Side-chain swaps in a nanobody against a PARP-type domain-containing protein

The target is a PARP-type domain-containing protein from bacteria of the candidate phyla, and the sequence used may be just one domain of it.

Target sequence: MDEHTLREKARSVLHNGKLPNRRPDRTWGGPGVGAACAICDLPVARDQMEFEIQFVRDGDSPGLDKYHVHIRCFAAWELERKRDEH

Starting nanobody: QVQLQESGGGLVQAGGSLRLSCTTSGFISDNSILSWFRQAPGEEREFVGAIRRRIDDTDYADSVKGRFTISRDNAKNTFYLQMNSLKTEDTAVYYCAAFPYPRSSVNTPDLYWGQGTQVTVSS

Predicted complex (target, then binder):
């Protein structure tokens, strides 16, 4: 997947509500476990690195939302999110 | 607060080699992921590779596999990008980045960037 297509996917995830439009509350890195990347939808293979990112929900439906992402996909999403903070 | 500074960029002929360094300061956990990205003129910033600070677990973009190697010297708070068999398409500003793990504060970005160092590969 080329970087332009990846940035478009990151922008889509940012605006369609699949991921909250804010910084994760916690982030952990490690080897991939085969989970689908929340940004590109491709699996994070065991020979790749991943972030597991976590968001705390409060209010009427409290909980913890966890997502797996490739390192490159997370970076693209962070760059798109920072662009939108203005 | 984590700060990163790249060094070692410059002009090199195609087929040549260059070694970039990234020196880190501030708190970075043993489980942090240290990485290199690059941005060519008119292009988006793209992933080059990553290494886990505690162990030599690595991940590389397909375009650089077999040519680029990331290594670390934790005693010097430094990690490196060894670039061999350079091509003109490797011309870019190279950024180091750190992904703290776990986070050190709620107000700190999850991702810290260096200021970048120019690499120019001439034919």
């Amino acid at each position: 997947m080329d970087e332009h297509t990846l940035r478009e996917k990151a922008r889509s995830v940012l605006h369609n509500g699949k991921l909250p439009n804010r910084r994760p509350d916690r982030t952990w890195g490690g080897p991939g476990v085969g989970a689908a990347c929340a940004i590109c939808d491709l699996p994070v293979a065991r020979d790749q690195m991943e972030f597991e990112i976590q968001f705390v929900r409060d209010g009427d439906s409290p909980g913890l939302d966890k997502y797996h992402v490739h390192i490159r996909c997370f970076a693209a999403w962070e760059l798109e999110r920072k662009r939108d903070e203005h | 607060q984590v700060q990163l500074q790249e060094s070692g960029g410059g002009l090199v002929q195609a087929g040549g080699s260059l070694r970039l360094s990234c020196t880190t300061s501030g708190f970075i956990s043993d489980n942090s992921i240290l990485s290199w990205f690059r941005q060519a003129p008119g292009e988006e910033r793209e992933f080059v590779g990553a290494i886990r600070r505690r162990i030599d677990d690595t991940d590389y973009a397909d375009s650089v596999k077999g040519r680029f190697t990331i290594s670390r010297d934790n005693a010097k708070n430094t990690f490196y990008l060894q670039m061999n068999s350079l091509k003109t398409e490797d011309t870019a500003v190279y950024y180091c980045a750190a992904f703290p793990y776990p986070r050190s504060s709620v107000n700190t970005p999850d991702l810290y960037w260096g200021q970048g160092t120019q690499v120019t590969v001439s034919s």

The site spans the target's strands (Asp25 to Pro31, Met49, Phe51), nearby loops (Arg23, Pro24, Asp47, Gln48) and helices (including Glu3, Arg7, Ile71, Phe74, Ala75 and Glu78). Numbering is sequential along each chain and follows no antibody scheme. All structures and binding changes here are computed predictions, not measurements.

Each mutant is compared with the parent sequence, meaning the best design so far. Swaps are always in the nanobody, whose three binding loops are CDR1, CDR2 and CDR3.

Q: What does I55D+D57M, in CDR2, do to the starting nanobody?

A: The predicted effect is positive, and both swaps enter the parent sequence. Binder Asp57 rests against target Met49, whereas Met57 reaches target Pro31 as well. A flexible, nonpolar chain plausibly suits these greasy neighbours better than a carboxylate does. Position 55 has no stable contact before or after, although its contribution cannot be separated out.

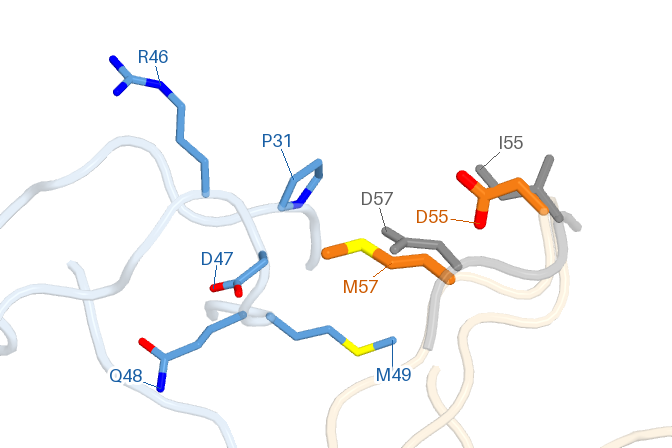
I55D+D57M near target Pro31 and Met49, with old side chains gray, new ones orange and target residues blue. Each close-up shows one of several predicted models, with close polar atoms joined by dashes; some don't hold up in repeat predictions, and the text doesn't count them.

Q: How does N31P, in CDR1, fare?

A: It underperforms in silico and is dropped. Neither residue keeps contact with the target, but binder Tyr101 loses its packing against target Thr27, and binder Arg103 its hydrogen bond to target Pro24. Proline restricts the backbone and may shift neighbouring loops, though no direct contact explains the result.

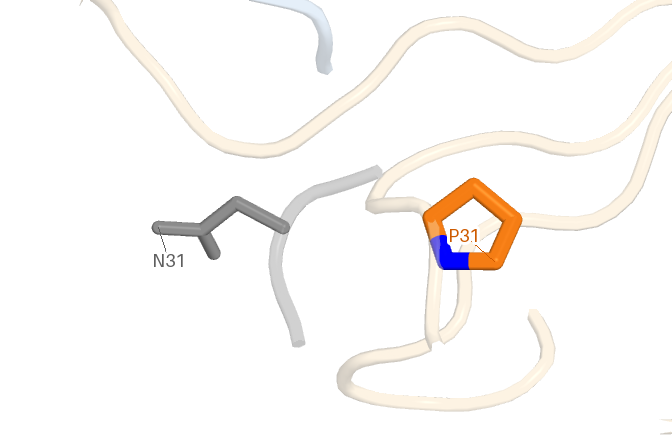
N31P, with the old binder laid onto the new pose and no target residue near enough to draw.

Q: What comes of P109V+D110Y, in CDR3?

A: The predicted effect is about neutral, so the parent sequence stays. Binder Val109 gains contact with target Thr27. Position 110 leaves target Phe74 and the like charge of Glu78 to lie against Arg23. Meanwhile, the loop loses hydrogen bonds to target Arg23 and Pro24, so gains and losses may cancel.

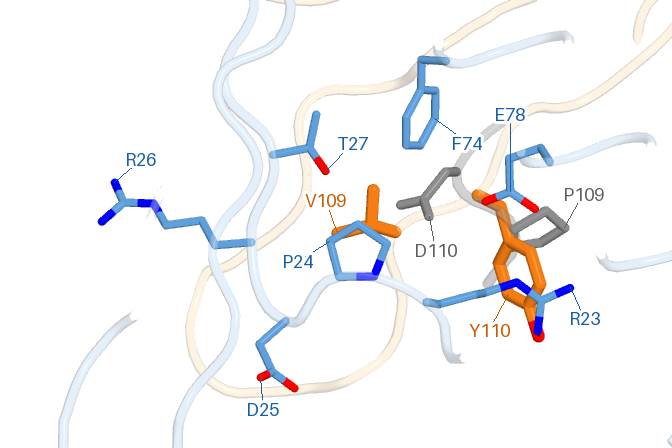
P109V+D110Y beside target Arg23, Thr27, Phe74 and Glu78.

Q: How does the CDR3 mutant R103N+S105Q compare?

A: It is roughly level by the score and is not kept. Binder Asn103 escapes the like charge of target Arg23, trades a hydrogen bond with Pro24 for backbone pairing with Thr27, and touches Trp28. Binder Gln105 meets target Arg26, where serine only grazed Arg23. Other CDR3 contacts disappear, perhaps offsetting these additions.

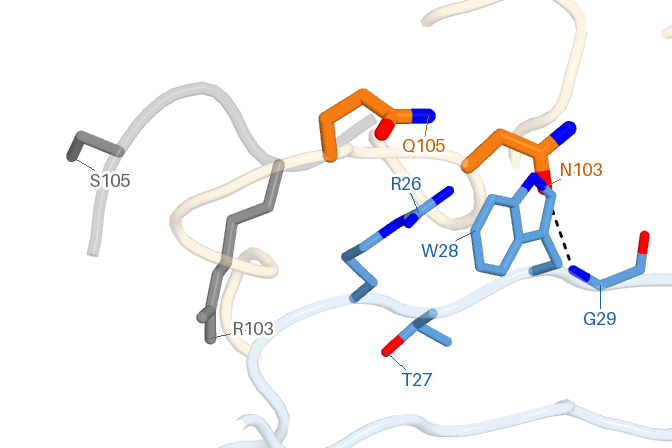
R103N+S105Q by target Arg26, Thr27 and Trp28, with the old binder laid onto the new pose.

Q: And S105N on its own?

A: The mutant performs about equally in silico, leaving the parent sequence unchanged. Binder Ser105 only brushes target Arg23, and asparagine finds no lasting partner. Exchanging small polar residues at the fringe of the interface appears to matter little.

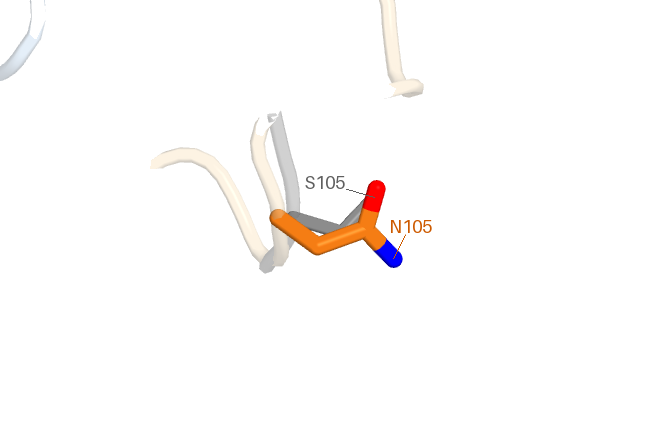
S105N, with no target residue close enough to show.

Q: What happens with M57E+V106T, spanning CDR2 and CDR3?

A: This mutant is inferior by the score and is discarded. Binder Glu57 loses target Pro31 and scarcely reaches Met49, while Thr106 lacks the hydrogen bond that valine's backbone made to target Arg23. New salt bridges from binder Asp110 do not compensate. The result fits a nonpolar preference at position 57, but either swap could be responsible.

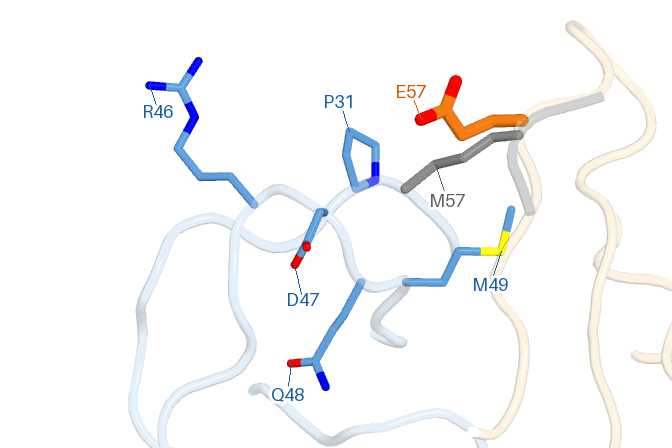
M57E next to target Pro31, Gln48 and Met49.

Q: What is the effect of V106K+L111N, in CDR3?

A: The predicted effect is strongly negative, and neither swap is retained. Binder position 106 loses its backbone bond to target Arg23. Position 111 gives up leucine's contact with target Ala75 and instead hydrogen-bonds to the backbone of Thr27. The nanobody docks differently, so leucine may help anchor it on the helix, though the swaps are not tested apart.

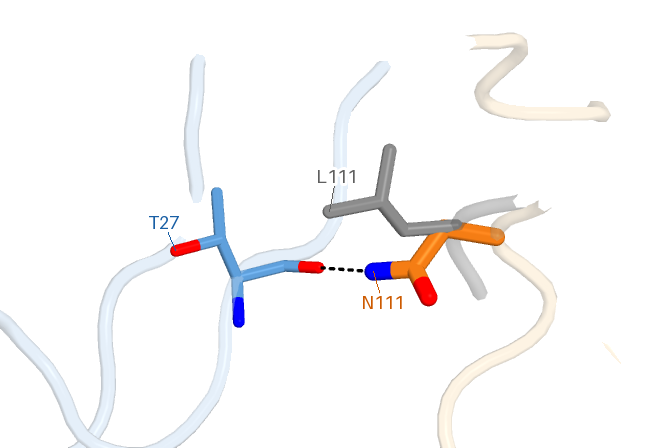
L111N near target Thr27, with the old binder laid onto the new pose.

Q: How does replacing two CDR3 prolines, P100V+P109V, turn out?

A: The mutant outperforms in silico and becomes the parent sequence. Binder Val109 settles against target Thr27 and Phe74, where proline had no consistent contact. Position 100 stays out of contact, but neighbouring Tyr101 gains hydrogen bonds to the target backbone at Thr27 and Gly29. Removing the prolines may let the loop fit the strand more closely.

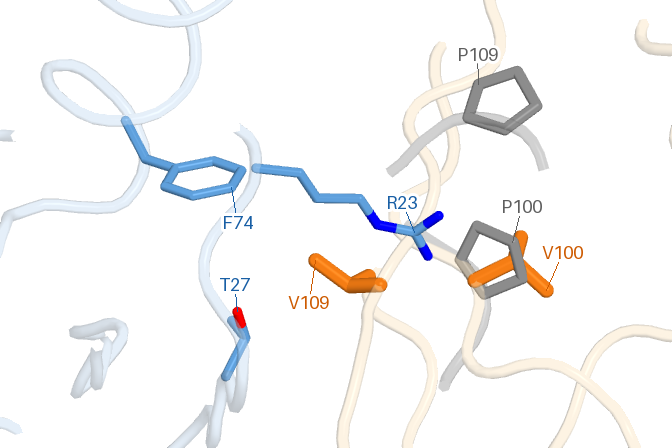
P100V+P109V with target Arg23, Thr27 and Phe74, the old binder laid onto the new pose.

Q: What follows from F99I+Y101F, also in CDR3?

A: It is far inferior by the score and is set aside. Binder Phe99 spans target Phe51, Ile71, Phe74 and Ala75, while the smaller isoleucine reaches only Phe51. Binder Phe101 still touches target Thr27 but lacks tyrosine's hydroxyl, and the bonds to the target backbone vanish. Poorer filling of the hydrophobic patch and lost hydrogen bonds could both contribute.

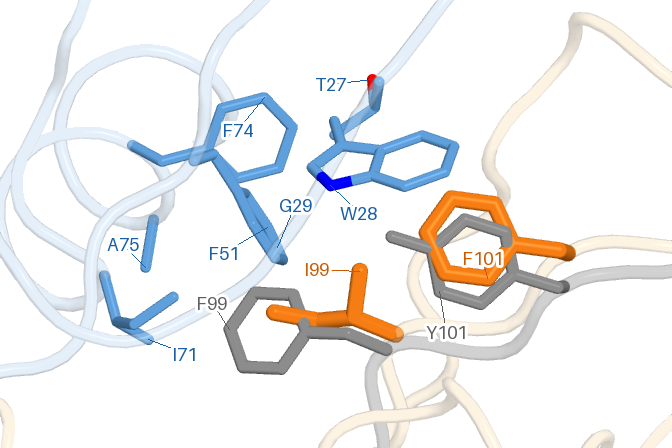
F99I+Y101F among target Thr27, Gly29, Phe51, Ile71, Phe74 and Ala75.

Q: How does an aromatic ring in CDR2, M57F, perform?

A: The prediction is essentially unchanged, and methionine stays. Binder Phe57 keeps target Pro31 and Met49 and adds Asp47 and Gln48. Either nonpolar side chain seems to cover the useful surface, with little gained by touching those polar neighbours.

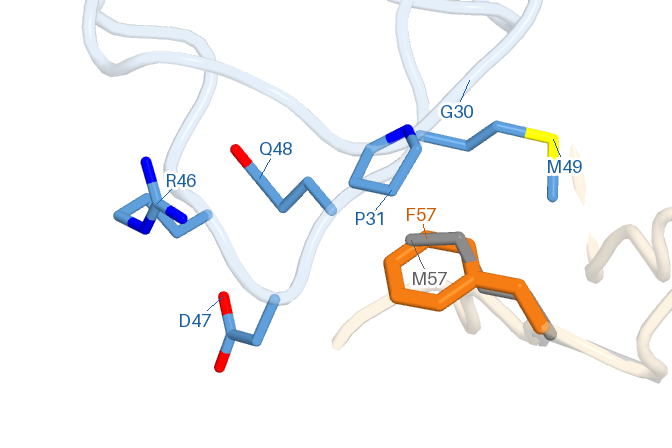
M57F alongside target Pro31, Asp47, Gln48 and Met49.

Q: What does Y101R do in CDR3?

A: Its predicted effect is negative, so tyrosine remains. Binder Arg101 still hydrogen-bonds to the backbone of target Thr27, but loses the packing there and the bond to Gly29. A rigid ring tipped with a hydroxyl probably fits this strand better than a flexible, charged chain.

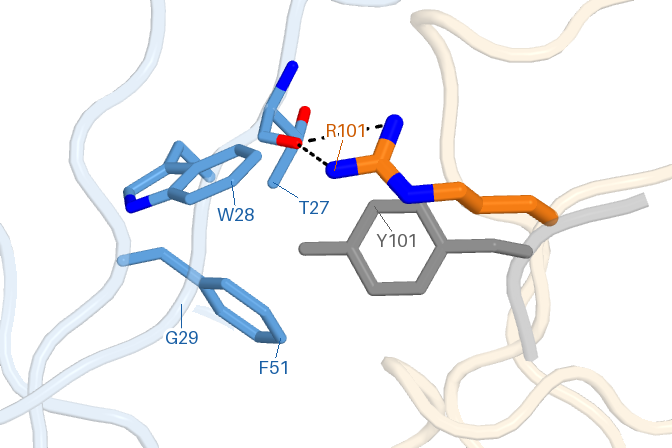
Y101R beside target Thr27, Trp28 and Gly29.

Q: What if V109P restores one of the CDR3 prolines?

A: The mutant underperforms in silico, and valine is kept. Binder Pro109 touches target Thr27 and Phe51 but misses Phe74, and the hydrogen bonds of binder Thr108 rearrange. This single swap shows that valine contributes in the present loop, perhaps through the Phe74 contact or its freer backbone.

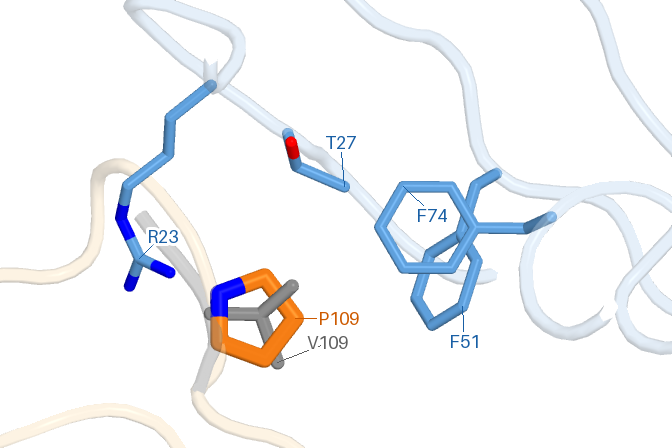
V109P with target Arg23, Thr27, Phe51 and Phe74.

Q: How does D59L+V106L, in CDR2 and CDR3, compare?

A: It underperforms heavily in silico and is dropped. Binder Asp59 lies against target Gln48 and Met49 and hydrogen-bonds to the latter's backbone. Leucine's side chain cannot form that bond and only skims Met49, and binder Arg52 also loses its bond to target Gly29. Position 106 has no regular contact either way, making D59L the likelier, though unproven, cause.

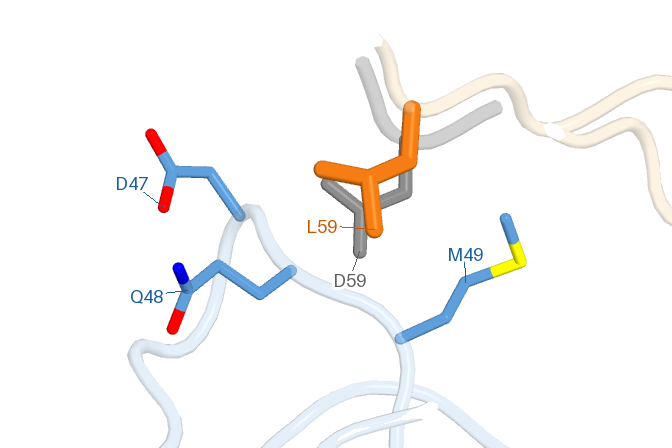
D59L facing target Asp47, Gln48 and Met49.

Q: What results from R52M+V109Y, in the same two loops?

A: By the score it is inferior, and the parent sequence stands. Binder Met52 exchanges arginine's hydrogen bond to target Gly29 for contact with Met49. Binder Tyr109 retains target Thr27 and Phe74 and adds a bond to Glu78, but binder Tyr101 loses its bond to Thr27. The lost bonds to the target backbone may outweigh the additions.

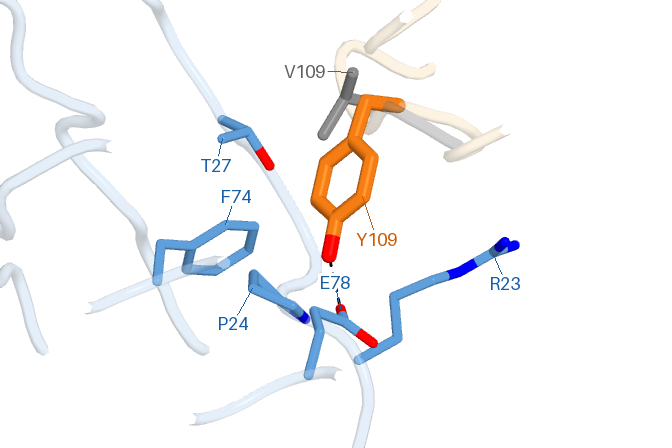
V109Y near target Thr27, Phe74 and Glu78.

Q: How does D110Y, in CDR3, fare by itself?

A: It is superior by the score and is carried forward. Binder Tyr110 lies against target Arg23, replacing a salt bridge. Aromatic rings pair well with arginine's flat, charged group, and exposed salt bridges are often worth little. Binder Thr108 also gains bonds to target Pro24 and Thr27, although binder Tyr101 loses some contacts. This swap was neutral alongside P109V while the binder still had Pro100, so its benefit seems to depend on the surrounding loop.

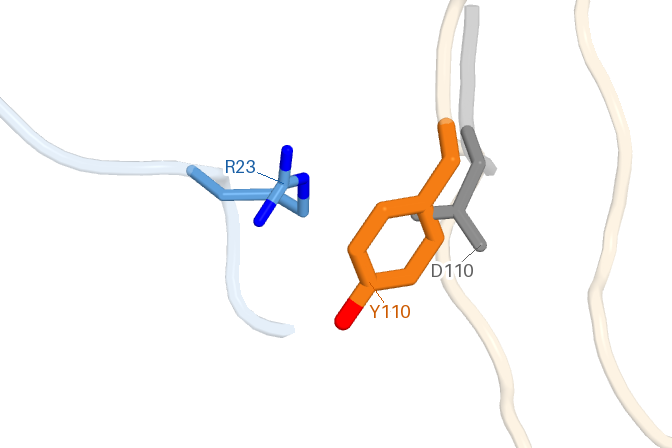
D110Y next to target Arg23.

Q: What is the outcome of Y110D+L111K, in CDR3?

A: The predicted effect is sharply negative, and the mutant is discarded. Both new residues form salt bridges, binder Asp110 with target Arg23 and binder Lys111 with target Glu78. However, leucine's packing against target Ala75 and Glu78 goes, as do the recent gains of binder Thr108. The drop seems larger than undoing D110Y would explain, suggesting that lysine is a poor substitute for leucine here.

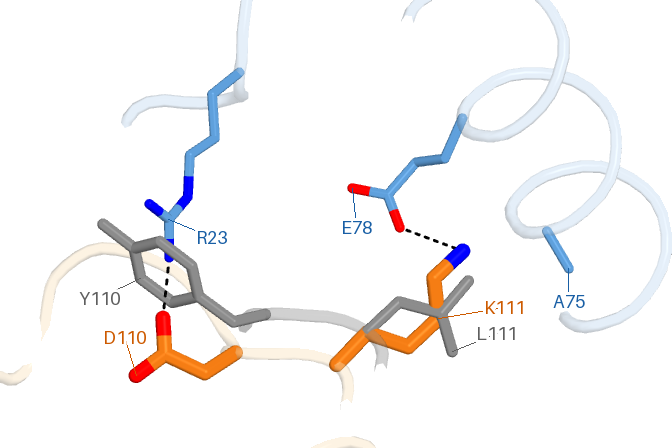
Y110D+L111K by target Arg23, Ala75 and Glu78.

Q: What does T58N+F99V, in CDR2 and CDR3, produce?

A: The mutant is greatly inferior by the score and is not adopted. Binder position 58 only grazes target Asp47 and Met49 with either residue. Binder Val99 keeps target Phe51 but loses Ile71, Phe74 and Ala75, just as isoleucine did. The repeated pattern points to the missing ring, though neither mutant changes position 99 alone.

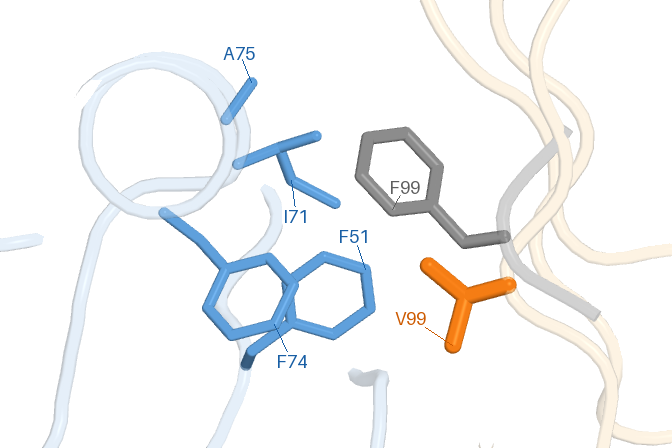
F99V amid target Phe51, Ile71, Phe74 and Ala75.

The best design overall carries I55D+D57M+P100V+P109V+D110Y. It far outperforms the starting nanobody in silico, and its interface is predicted with confidence.

Final sequence: QVQLQESGGGLVQAGGSLRLSCTTSGFISDNSILSWFRQAPGEEREFVGAIRRRDDMTDYADSVKGRFTISRDNAKNTFYLQMNSLKTEDTAVYYCAAFVYPRSSVNTVYLYWGQGTQVTVSS

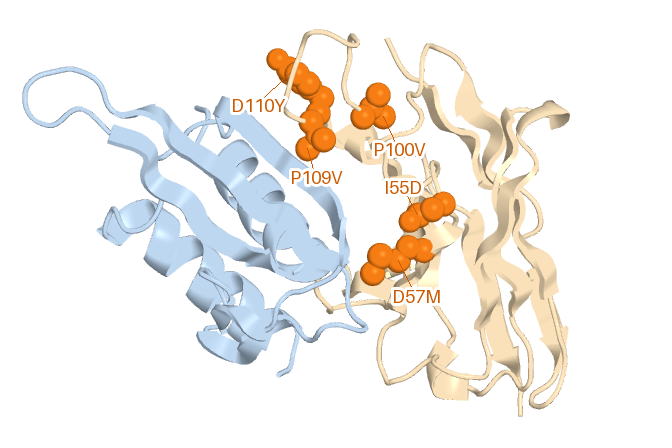
The whole final complex, with the target pale blue, the binder pale orange and side chains that differ from the start as orange spheres.

The predictions favor a binder that covers the target's hydrophobic surface between strand and helix. That means a large aromatic residue, phenylalanine, at binder position 99, valine at 109 against target Thr27 and Phe74, and leucine at 111 against target Ala75. Methionine or phenylalanine serves at 57, over target Pro31 and Met49. The binder's framework adds helix contacts through Phe37, Glu44, Phe47 and Trp113, none of which is varied here.

Around that core, the predictions favor hydrogen bonds to the target backbone from binder Arg52, Asp59, Tyr101, Asn107 and Thr108. With valines at 100 and 109, they also prefer tyrosine at 110 against target Arg23.

The changes to avoid, judging partly from paired swaps, are shrinking position 99, putting acidic residues at 57 or polar ones at 111, placing proline at 31 or 109, and replacing the hydrogen-bonding side chains at 52, 59 and 101. On this target, close nonpolar packing and bonds to the backbone appear to do more for predicted binding than added salt bridges.